# Mutating a minibinder against a lipocalin-family target

A tryptophan ringed by binder side chains was the most distinctive residue of this site. It lay on a strand of the target, a lipocalin/cytosolic fatty-acid binding domain-containing protein from Eutheria. All structures and binding effects here were computed, and none of the binders was made or assayed.

Target sequence: MALGLLWLGLALLGALQTQAQDSTPNPIPAPPLLRVPLQSDFQNEKFQGKWYVLGLAGNGFNKEKDSQLKMYTATYVLNEDNSYNVTSTVVWDQSCDHWTKIFIPNLHLGQFNLSNIERYTGTQNYTTRVVTTNYNQFAILYFKKVFNNQEHIKVTLYGRNKDLPSVLKEIFISFAKSLGLTEDHIIFPIPIDECVDK

Starting minibinder, 87 residues: VTIEELAEYLGIDAEELKERVARLPSYLRRAFDKVLAESEETGASPKEVAEEILYQFGVFFFFLDDEEPEFVDLYALLLERYKRRQQ

Predicted starting complex, target first:
């Protein structure tokens, strides 16, 4: 009955596309990366390890449709060249699945680009920025993906544990709203034990 | 709905679609196959099957940040052909 609004938004807007800038599925434009806060003096070694994804916000997300998303993890392992191998671990259809991508640092400490993105049809840019973290408890990250000439933003709330004090969730919500997102763009994945405790 | 019927609906060569699906990571191939299998029970049309596949692949691509090359290329193709079909 309640099919995913993200899916309908992507499919319907593509079919109805007449002009990209005025009627796009992303009415909330991504801010320039330089205006998104960046964690001062980012410590790439301290950021390593497992993070639980406890919150998601994005201009393509719909709380009503996507509220069934389950908690997953992202594990950051620093390579000798200061890139990260980032492995996501997800429960999908009662199976544990994982995949790895490589984040390459750019000129700003705490900011990264996805490696080898030019080989992909449609994906034109993928940048992530560590907005704030205390390394041993929480992190807030900003992701911008340009796909088929459309900007898609995502903000994640990471936790070292499966739960966080409510004040940190409020900070995450406040940050997402500062980007123009609304409560309908914010999802808190359902806590699970399968696969994520590995 | 068979993969041949889906390919016909989207205007994709059926053998090409089969090869691309076969090169997906296994979890995405399972997701694809499950939508097709369920459509036989529900009576879903090829259009509804395409829409469900695009939704599930969109979750992997936008929510879960899956950037596997074979997947991204197929997702882009499916989305482009679905959009074309709706004109």
């Amino acid at each position: 009955m309640a099919l995913g609004l993200l899916w309908l938004g992507l499919a319907l807007l593509g079919a109805l596309q007449t002009q990209a800038q005025d009627s796009t599925p992303n009415p909330i434009p991504a801010p320039p990366l330089l205006r998104v806060p960046l964690q001062s003096d980012f410590q790439n070694e301290k950021f390593q390890g497992k993070w639980y994804v406890l919150g998601l916000a994005g201009n393509g997300f719909n709380k009503e449709k996507d509220s069934q998303l389950k908690m997953y993890t992202a594990t950051y392992v620093l390579n000798e060249d200061n890139s990260y191998n980032v492995t996501s671990t997800v429960v999908w259809d009662q199976s544990c699945d994982h995949w790895t991508k490589i984040f390459i640092p750019n000129l700003h400490l705490g900011q990264f680009n996805l490696s080898n993105i030019e080989r992909y049809t449609g994906t034109q840019n993928y940048t992530t920025r560590v907005v704030t973290t205390n390394y041993n408890q929480f992190a807030i990250l900003y992701f911008k993906k340009v796909f088929n000439n459309q900007e898609h933003i995502k903000v994640t709330l990471y936790g070292r544990n499966k739960d966080l004090p409510s004040v940190l969730k409020e900070i995450f919500i406040s940050f997402a709203k500062s980007l123009g997102l609304t409560e309908d763009h914010i999802i808190f994945p359902i806590p699970i034990d399968e696969c994520v405790d590995k | 709905v068979t993969i041949e019927e889906l390919a016909e609906y989207l205007g994709i060569d059926a053998e090409e679609l089969k090869e691309r699906v076969a090169r997906l990571p296994s979890y995405l191939r399972r997701a694809f196959d499950k939508v097709l299998a369920e459509s036989e029970e529900t009576g879903a049309s090829p259009k509804e099957v395409a829409e469900e596949i695009l939704y599930q692949f969109g979750v992997f691509f936008f929510f879960l940040d899956d950037e596997e090359p074979e997947f991204v290329d197929l997702y882009a193709l499916l989305l482009e052909r679905y959009k074309r079909r709706q004109q």

That tryptophan, Trp99, met binder Tyr27, Phe60, Leu64 and Asp66. The binder's fourth helix led into an acidic loop facing target lysines, and its fifth helix rested against target Tyr120, Thr121 and Phe147. Each trial mutated the current lead, initially this design.

## Trial 1: p.Tyr75Ala

With p.Tyr75Ala, the modelled interaction got weaker. The tyrosine, in the binder's fifth helix, had leaned on target Phe147, whereas alanine met target Trp7 in a shifted pose. Losing the aromatic pairing probably deprived the helix of a support.

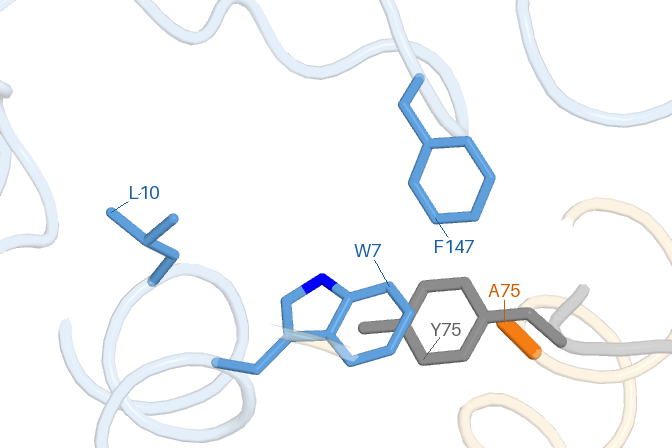
p.Tyr75Ala near target Trp7, Leu10 and Phe147, with the old side chain gray, the new one orange and target residues blue. These views use one predicted model apiece and draw its polar contacts as dashes; some don't hold up in repeat predictions, and the text doesn't count them.

## Trial 2: p.Tyr27Met + p.Phe61Ile

This pair made the modelled interaction much weaker, and the binder could not be placed reliably. Tyr27, in its third helix, had touched target Asp97 and Trp99, while Phe61, in its fourth, had covered target Lys145 and Phe147. Either lost ring could have been responsible.

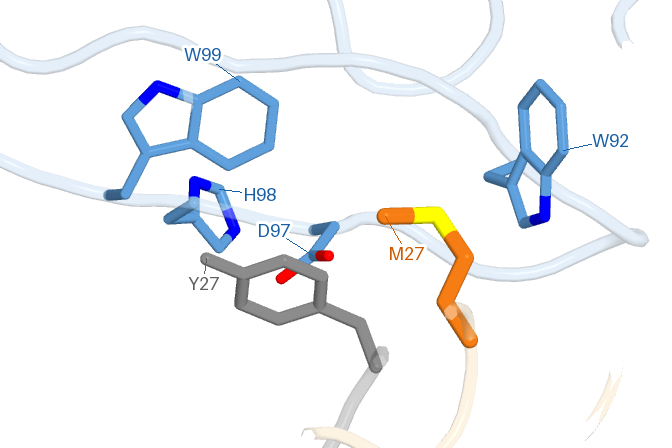
p.Tyr27Met near target Trp92, Asp97 and Trp99.

## Trial 3: p.Ala76Gln

The modelled interaction got stronger with p.Ala76Gln, which entered the current lead. In the fifth helix, alanine had touched target Thr121 and Phe147. Glutamine stayed against Phe147, reached target Gly122 and hydrogen-bonded to target Asn148, suggesting that its longer, polar side chain found partners beyond a methyl group's reach.

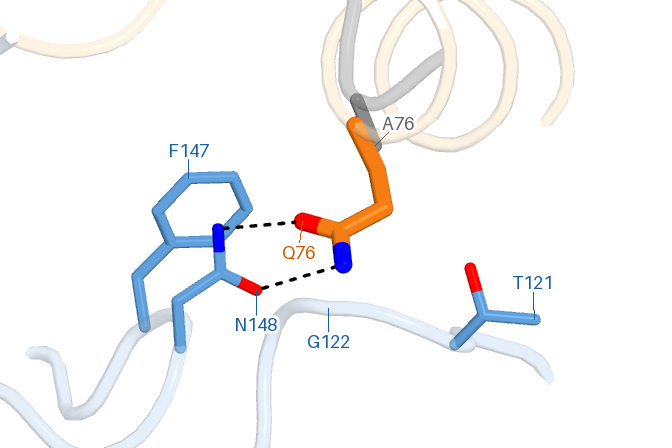
p.Ala76Gln among target Thr121, Gly122, Phe147 and Asn148.

## Trial 4: p.Gln56Leu

After p.Gln56Leu, the modelled interaction was essentially unchanged, and the mutation was not kept. Both side chains rested on target Trp92 from the fourth helix, so extra hydrophobicity there apparently offered little.

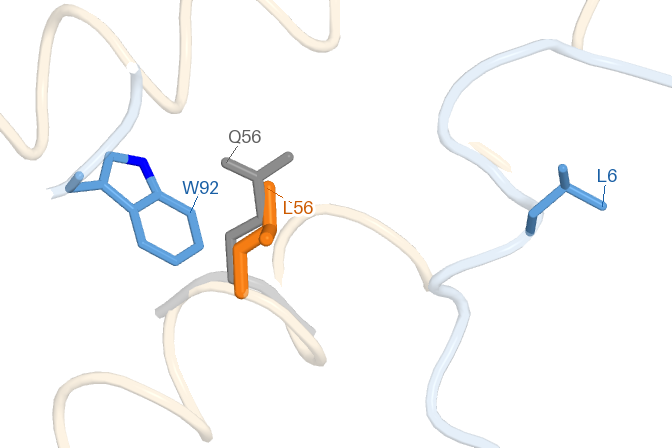
p.Gln56Leu beside target Leu6 and Trp92.

## Trial 5: p.Tyr27Ile + p.Asp65Arg

These mutations left the modelled interaction far weaker, with no dependable binding mode. Binder Asp65, in the loop, had formed salt bridges with target Lys101 and Lys145 and a hydrogen bond with target Tyr126. Arginine would be expected to repel those lysines, although removing the binder's Tyr27 ring from target Trp99 may also have mattered.

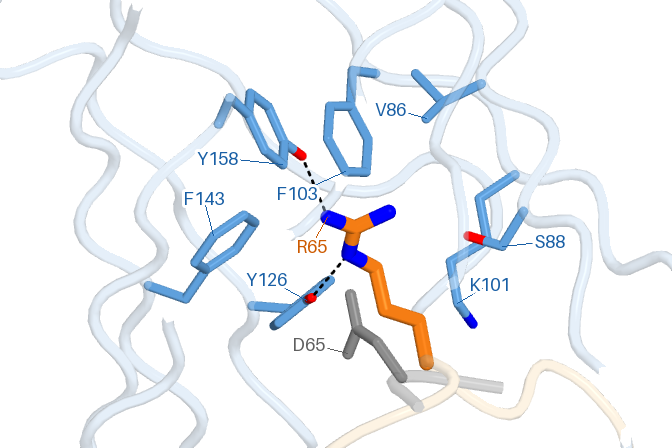
p.Asp65Arg near target Lys101, Tyr126 and Phe143.

## Trial 6: p.Phe60Leu + p.Phe63Arg + p.Tyr82Phe

The modelled interaction held about level under these mutations, and none was retained. In the fourth helix, Leu60 still touched target Trp92 and Trp99. Binder Arg63 preserved the backbone hydrogen bonds to target Tyr72 and Lys154 and added a salt bridge to target Asp66. In the fifth helix, Tyr82 had grazed target Leu16, while Phe82 met target Ala20. Gains and losses may have cancelled.

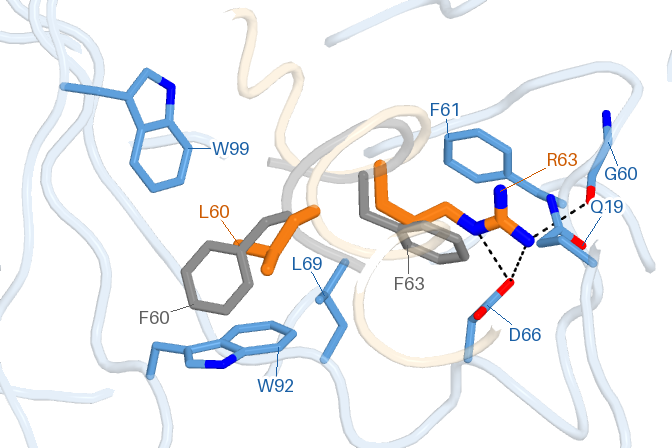
p.Phe63Arg and p.Phe60Leu with target Phe61, Asp66, Trp92 and Trp99.

## Trial 7: p.Val72Met

A much weaker modelled interaction followed p.Val72Met. Valine, in the fifth helix, had sat against target Tyr120, but methionine only brushed target Thr121, Thr123 and Phe147. Binder Pro69 and Asp73 also lost contacts with target Arg119. A compact, branched side chain seemed to fit this target loop better than a long, flexible one.

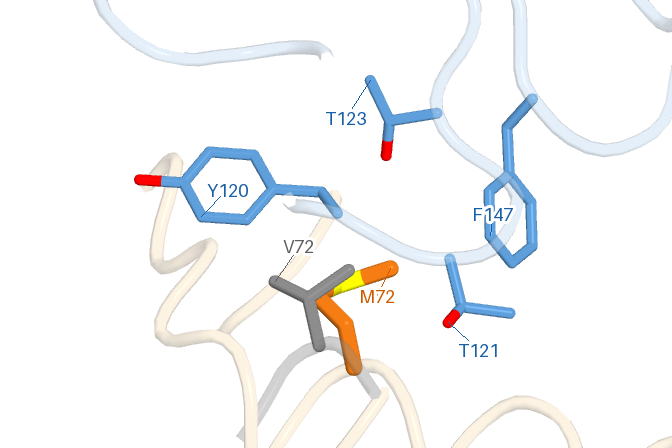
p.Val72Met among target Tyr120, Thr121, Thr123 and Phe147.

## Trial 8: p.Tyr75Val

The modelled interaction became far weaker with p.Tyr75Val. Valine still touched target Phe147, although neighboring binder Gln76 slipped off target Gly122. Together with the alanine result, this suggested that the position needed the broad face of a ring, and that contact alone was insufficient.

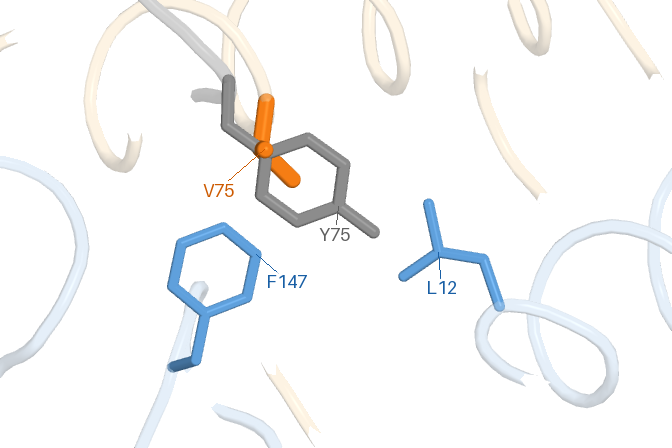
p.Tyr75Val beside target Leu12 and Phe147.

## Trial 9: p.Asp65Lys + p.Asp66Ile + p.Glu68Ile

Replacing these loop acids made the modelled interaction much weaker and the binder's placement uncertain. Binder Asp66 and Glu68 had lain against target Trp99, and binder Asp65 had paired with target lysines. Charge reversal at position 65 was again a plausible cause, but it was not tested alone.

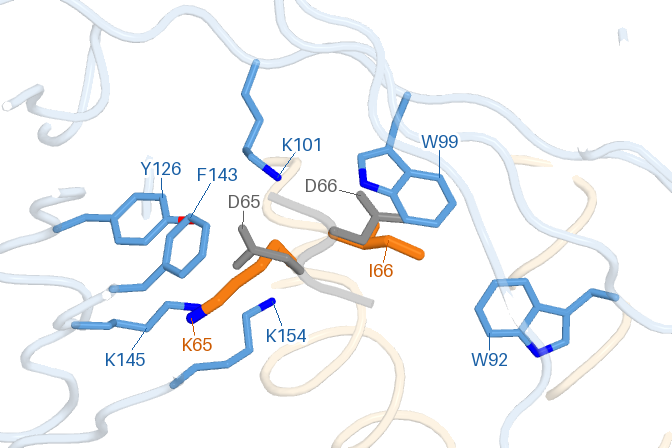
p.Asp65Lys and p.Asp66Ile with target Trp99, Lys101, Lys145 and Lys154.

## Trial 10: p.Tyr27Lys + p.Val59Leu + p.Phe61Thr

This combination gave a far weaker modelled interaction and no trustworthy pose. Binder Tyr27 had contacted target Asp97 and Trp99, and binder Val59 had touched target Leu8. At position 61, a small, polar threonine could probably not replace the ring against target Lys145 and Phe147, though the effects could not be separated.

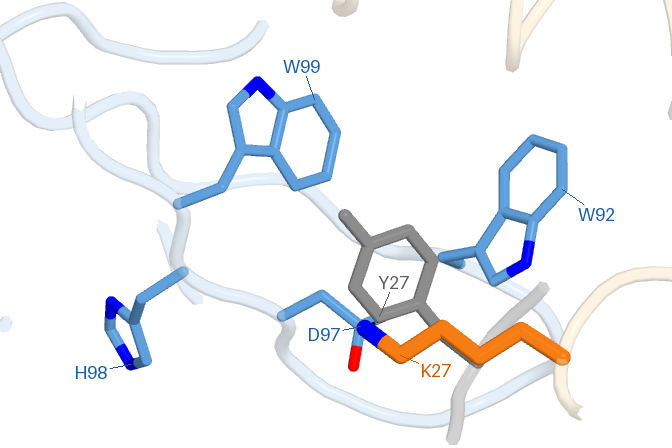
p.Tyr27Lys near target Trp92, Asp97 and Trp99.

## Trial 11: p.Tyr55Arg + p.Glu67Met

Together these made the modelled interaction stronger, and both joined the current lead. In the binder's loop, Met67 gave up glutamate's salt bridge to target Lys145, kept its packing against target Lys101, Leu114 and Tyr126, and extended it to Tyr120 and Thr123. That partly nonpolar pocket may have suited an uncharged chain. However, position 55 in the fourth helix also changed partners, from target Gly9 to Ala11, so neither mutation could be credited alone.

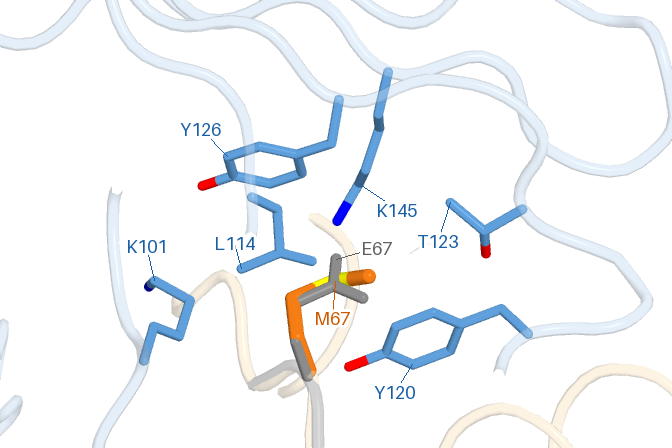
p.Glu67Met among target Leu114, Tyr120, Tyr126 and Lys145.

## Trial 12: p.Arg30Thr + p.Pro69Asn + p.Val72Met

The modelled interaction got much weaker with this set, and the binder shifted. In the third helix, Thr30 lost arginine's hydrogen bond to target Ser95 and salt bridge to target Asp97. In the fifth, Asn69 merely skimmed target Arg119 and Tyr120, where proline had nestled, and Met72 left Tyr120 for target Phe147. That methionine had already been damaging alone, so the cost of the others remained unclear.

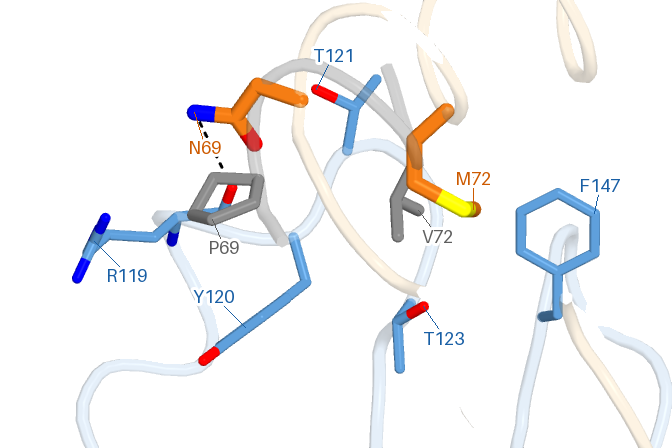
p.Pro69Asn and p.Val72Met with target Arg119, Tyr120 and Phe147.

## Trial 13: p.Phe61Gly

By itself, p.Phe61Gly made the modelled interaction far weaker, leaving no reliable pose. The phenylalanine had lain against target Lys145 and Phe147, with a backbone hydrogen bond to the lysine. Glycine removed the ring and may also have loosened the helix that positioned this bond.

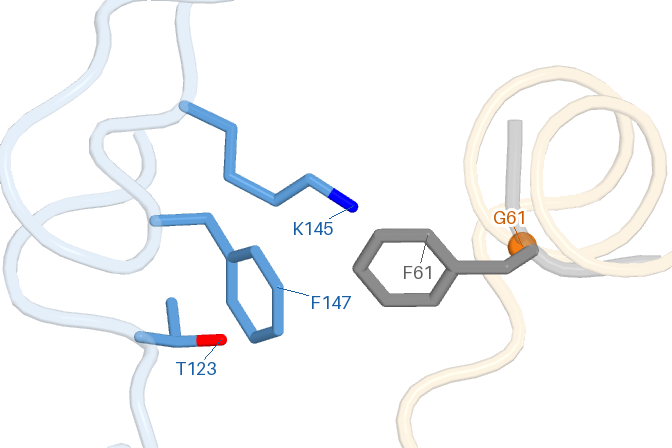
p.Phe61Gly beside target Thr123, Lys145 and Phe147.

## Trial 14: p.Tyr27Arg + p.Phe60Trp + p.Leu64Tyr

A stronger modelled interaction came from these mutations, all carried into the current lead. Each kept its partners: Arg27 touched target Asp97 and Trp99, Trp60 touched target Trp92 and Trp99, and Tyr64 touched target Tyr72, Val90 and Trp99. Larger rings on the fourth helix plausibly filled this aromatic patch better, and arginine may have complemented the aspartate's charge, but their individual shares were unknown.

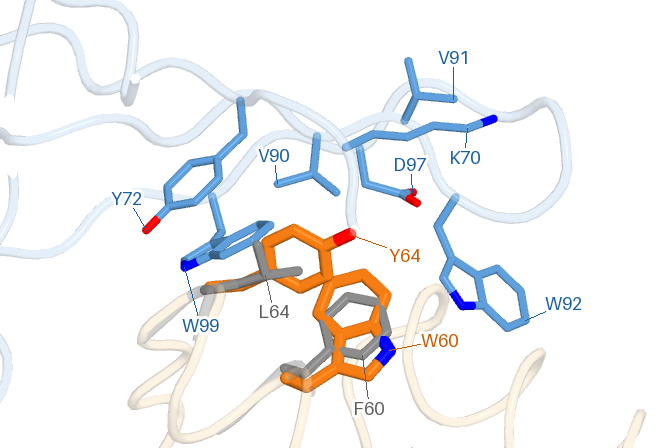
p.Leu64Tyr and p.Phe60Trp with target Tyr72, Val90, Trp92 and Trp99.

## Trial 15: p.Tyr64Met

With p.Tyr64Met, the modelled interaction turned much weaker. Methionine retained target Tyr72, Val90 and Trp99 as partners and added Leu69, but the pose moved, and binder Val59 and Phe63 lost that same target leucine. The rigid ring may have held the helix in register.

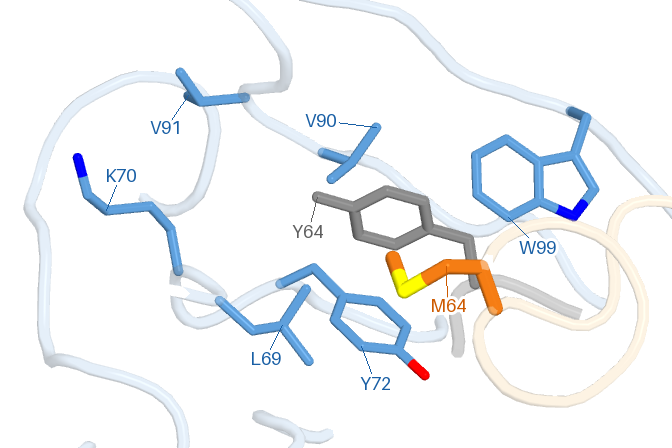
p.Tyr64Met among target Leu69, Tyr72, Val90 and Trp99.

## Trial 16: p.Asp66Ala + p.Leu79Pro

This pair produced a far weaker modelled interaction and a displaced binder. Its Asp66 had touched target Trp99 and its Leu79 target Phe147, whereas neither replacement held a consistent contact. Proline lacks the backbone NH needed for helical hydrogen bonding and may additionally have distorted the fifth helix.

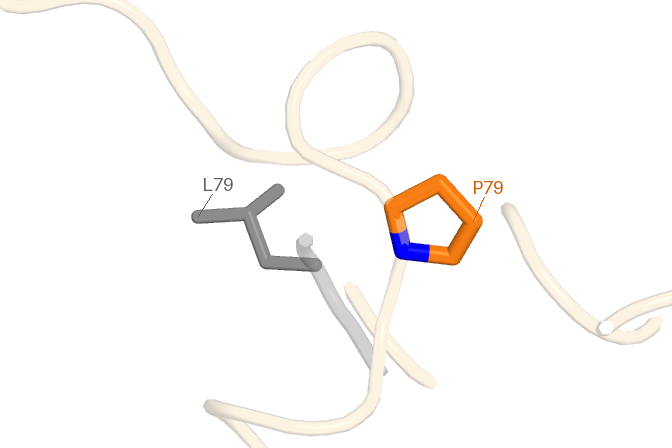
p.Leu79Pro, with the old binder overlaid on the new pose and no target residue near enough to draw.

## Trial 17: p.Glu48Val

The modelled interaction scarcely changed with p.Glu48Val, which was not adopted. Glutamate, in the fourth helix, had only grazed target Leu6, and valine found no lasting partner, consistent with a peripheral position.

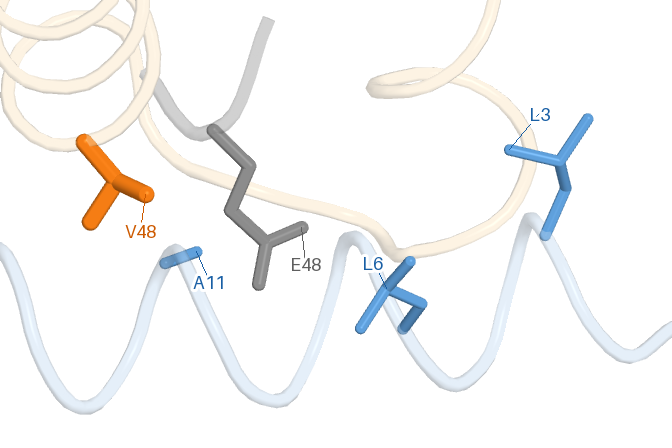
p.Glu48Val near target Leu3, Leu6 and Ala11.

## Trial 18: p.Ala31Phe + p.Tyr64Met + p.Pro69Gln

Under these mutations the modelled interaction grew much weaker. In the third helix, Phe31 settled against target Trp92, which alanine had hardly reached, but the pose changed and binder Lys34 lost its salt bridge to target Asp93. Binder Gln69 kept target Tyr120 but lost Arg119. Binder Met64 again added target Leu69 to its partners and, given its effect alone, could have explained the decline.

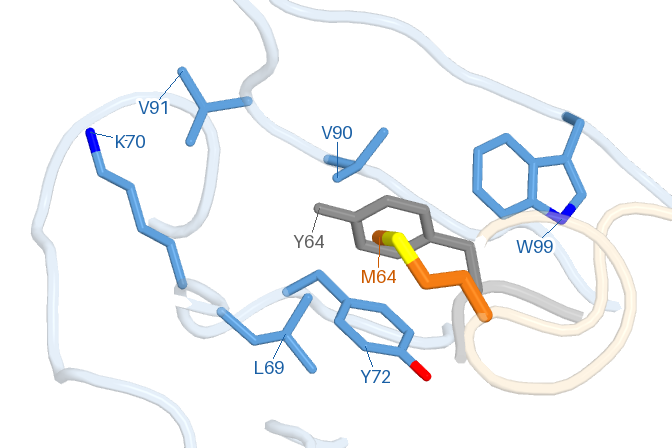
p.Tyr64Met with target Leu69, Tyr72, Val90 and Trp99.

## The resulting design

The best design came from trial 14 and carried p.Tyr27Arg + p.Tyr55Arg + p.Phe60Trp + p.Leu64Tyr + p.Glu67Met + p.Ala76Gln. Its modelled interaction was far stronger than the starting design's, and its interface was predicted with confidence.

Final sequence: VTIEELAEYLGIDAEELKERVARLPSRLRRAFDKVLAESEETGASPKEVAEEILRQFGVWFFFYDDMEPEFVDLYQLLLERYKRRQQ

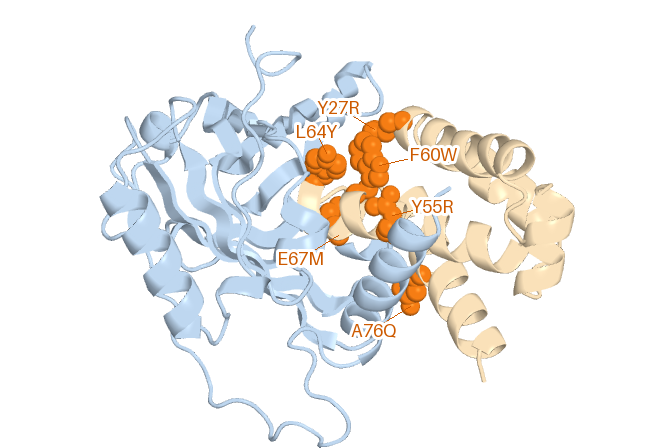
The final complex, with the target pale blue, the binder pale orange and side chains differing from the start as orange spheres.

## What the predictions favored

Around target Trp92 and Trp99, the predictions favored large aromatics at binder positions 60 and 64, introduced together with Arg27. Nearby, binder Arg30 and Lys34 paired with target Asp97 and Asp93. Target Phe147 was best served by rings at binder positions 61 and 75 and a hydrogen-bonding glutamine at 76, while compact binder Val72 suited target Tyr120.

In the binder's loop, the favored arrangement kept Asp65 facing the target lysines and placed uncharged Met67, gained alongside Arg55, against target Leu114 and Tyr126. Binder positions 48 and 56 tolerated the substitutions tried.

The predictions argued against removing the binder's rings at 61, 64 or 75 and against methionine at 72. Less directly, since the evidence came from combined mutations, they also disfavored positive charge at 65 and proline at 79.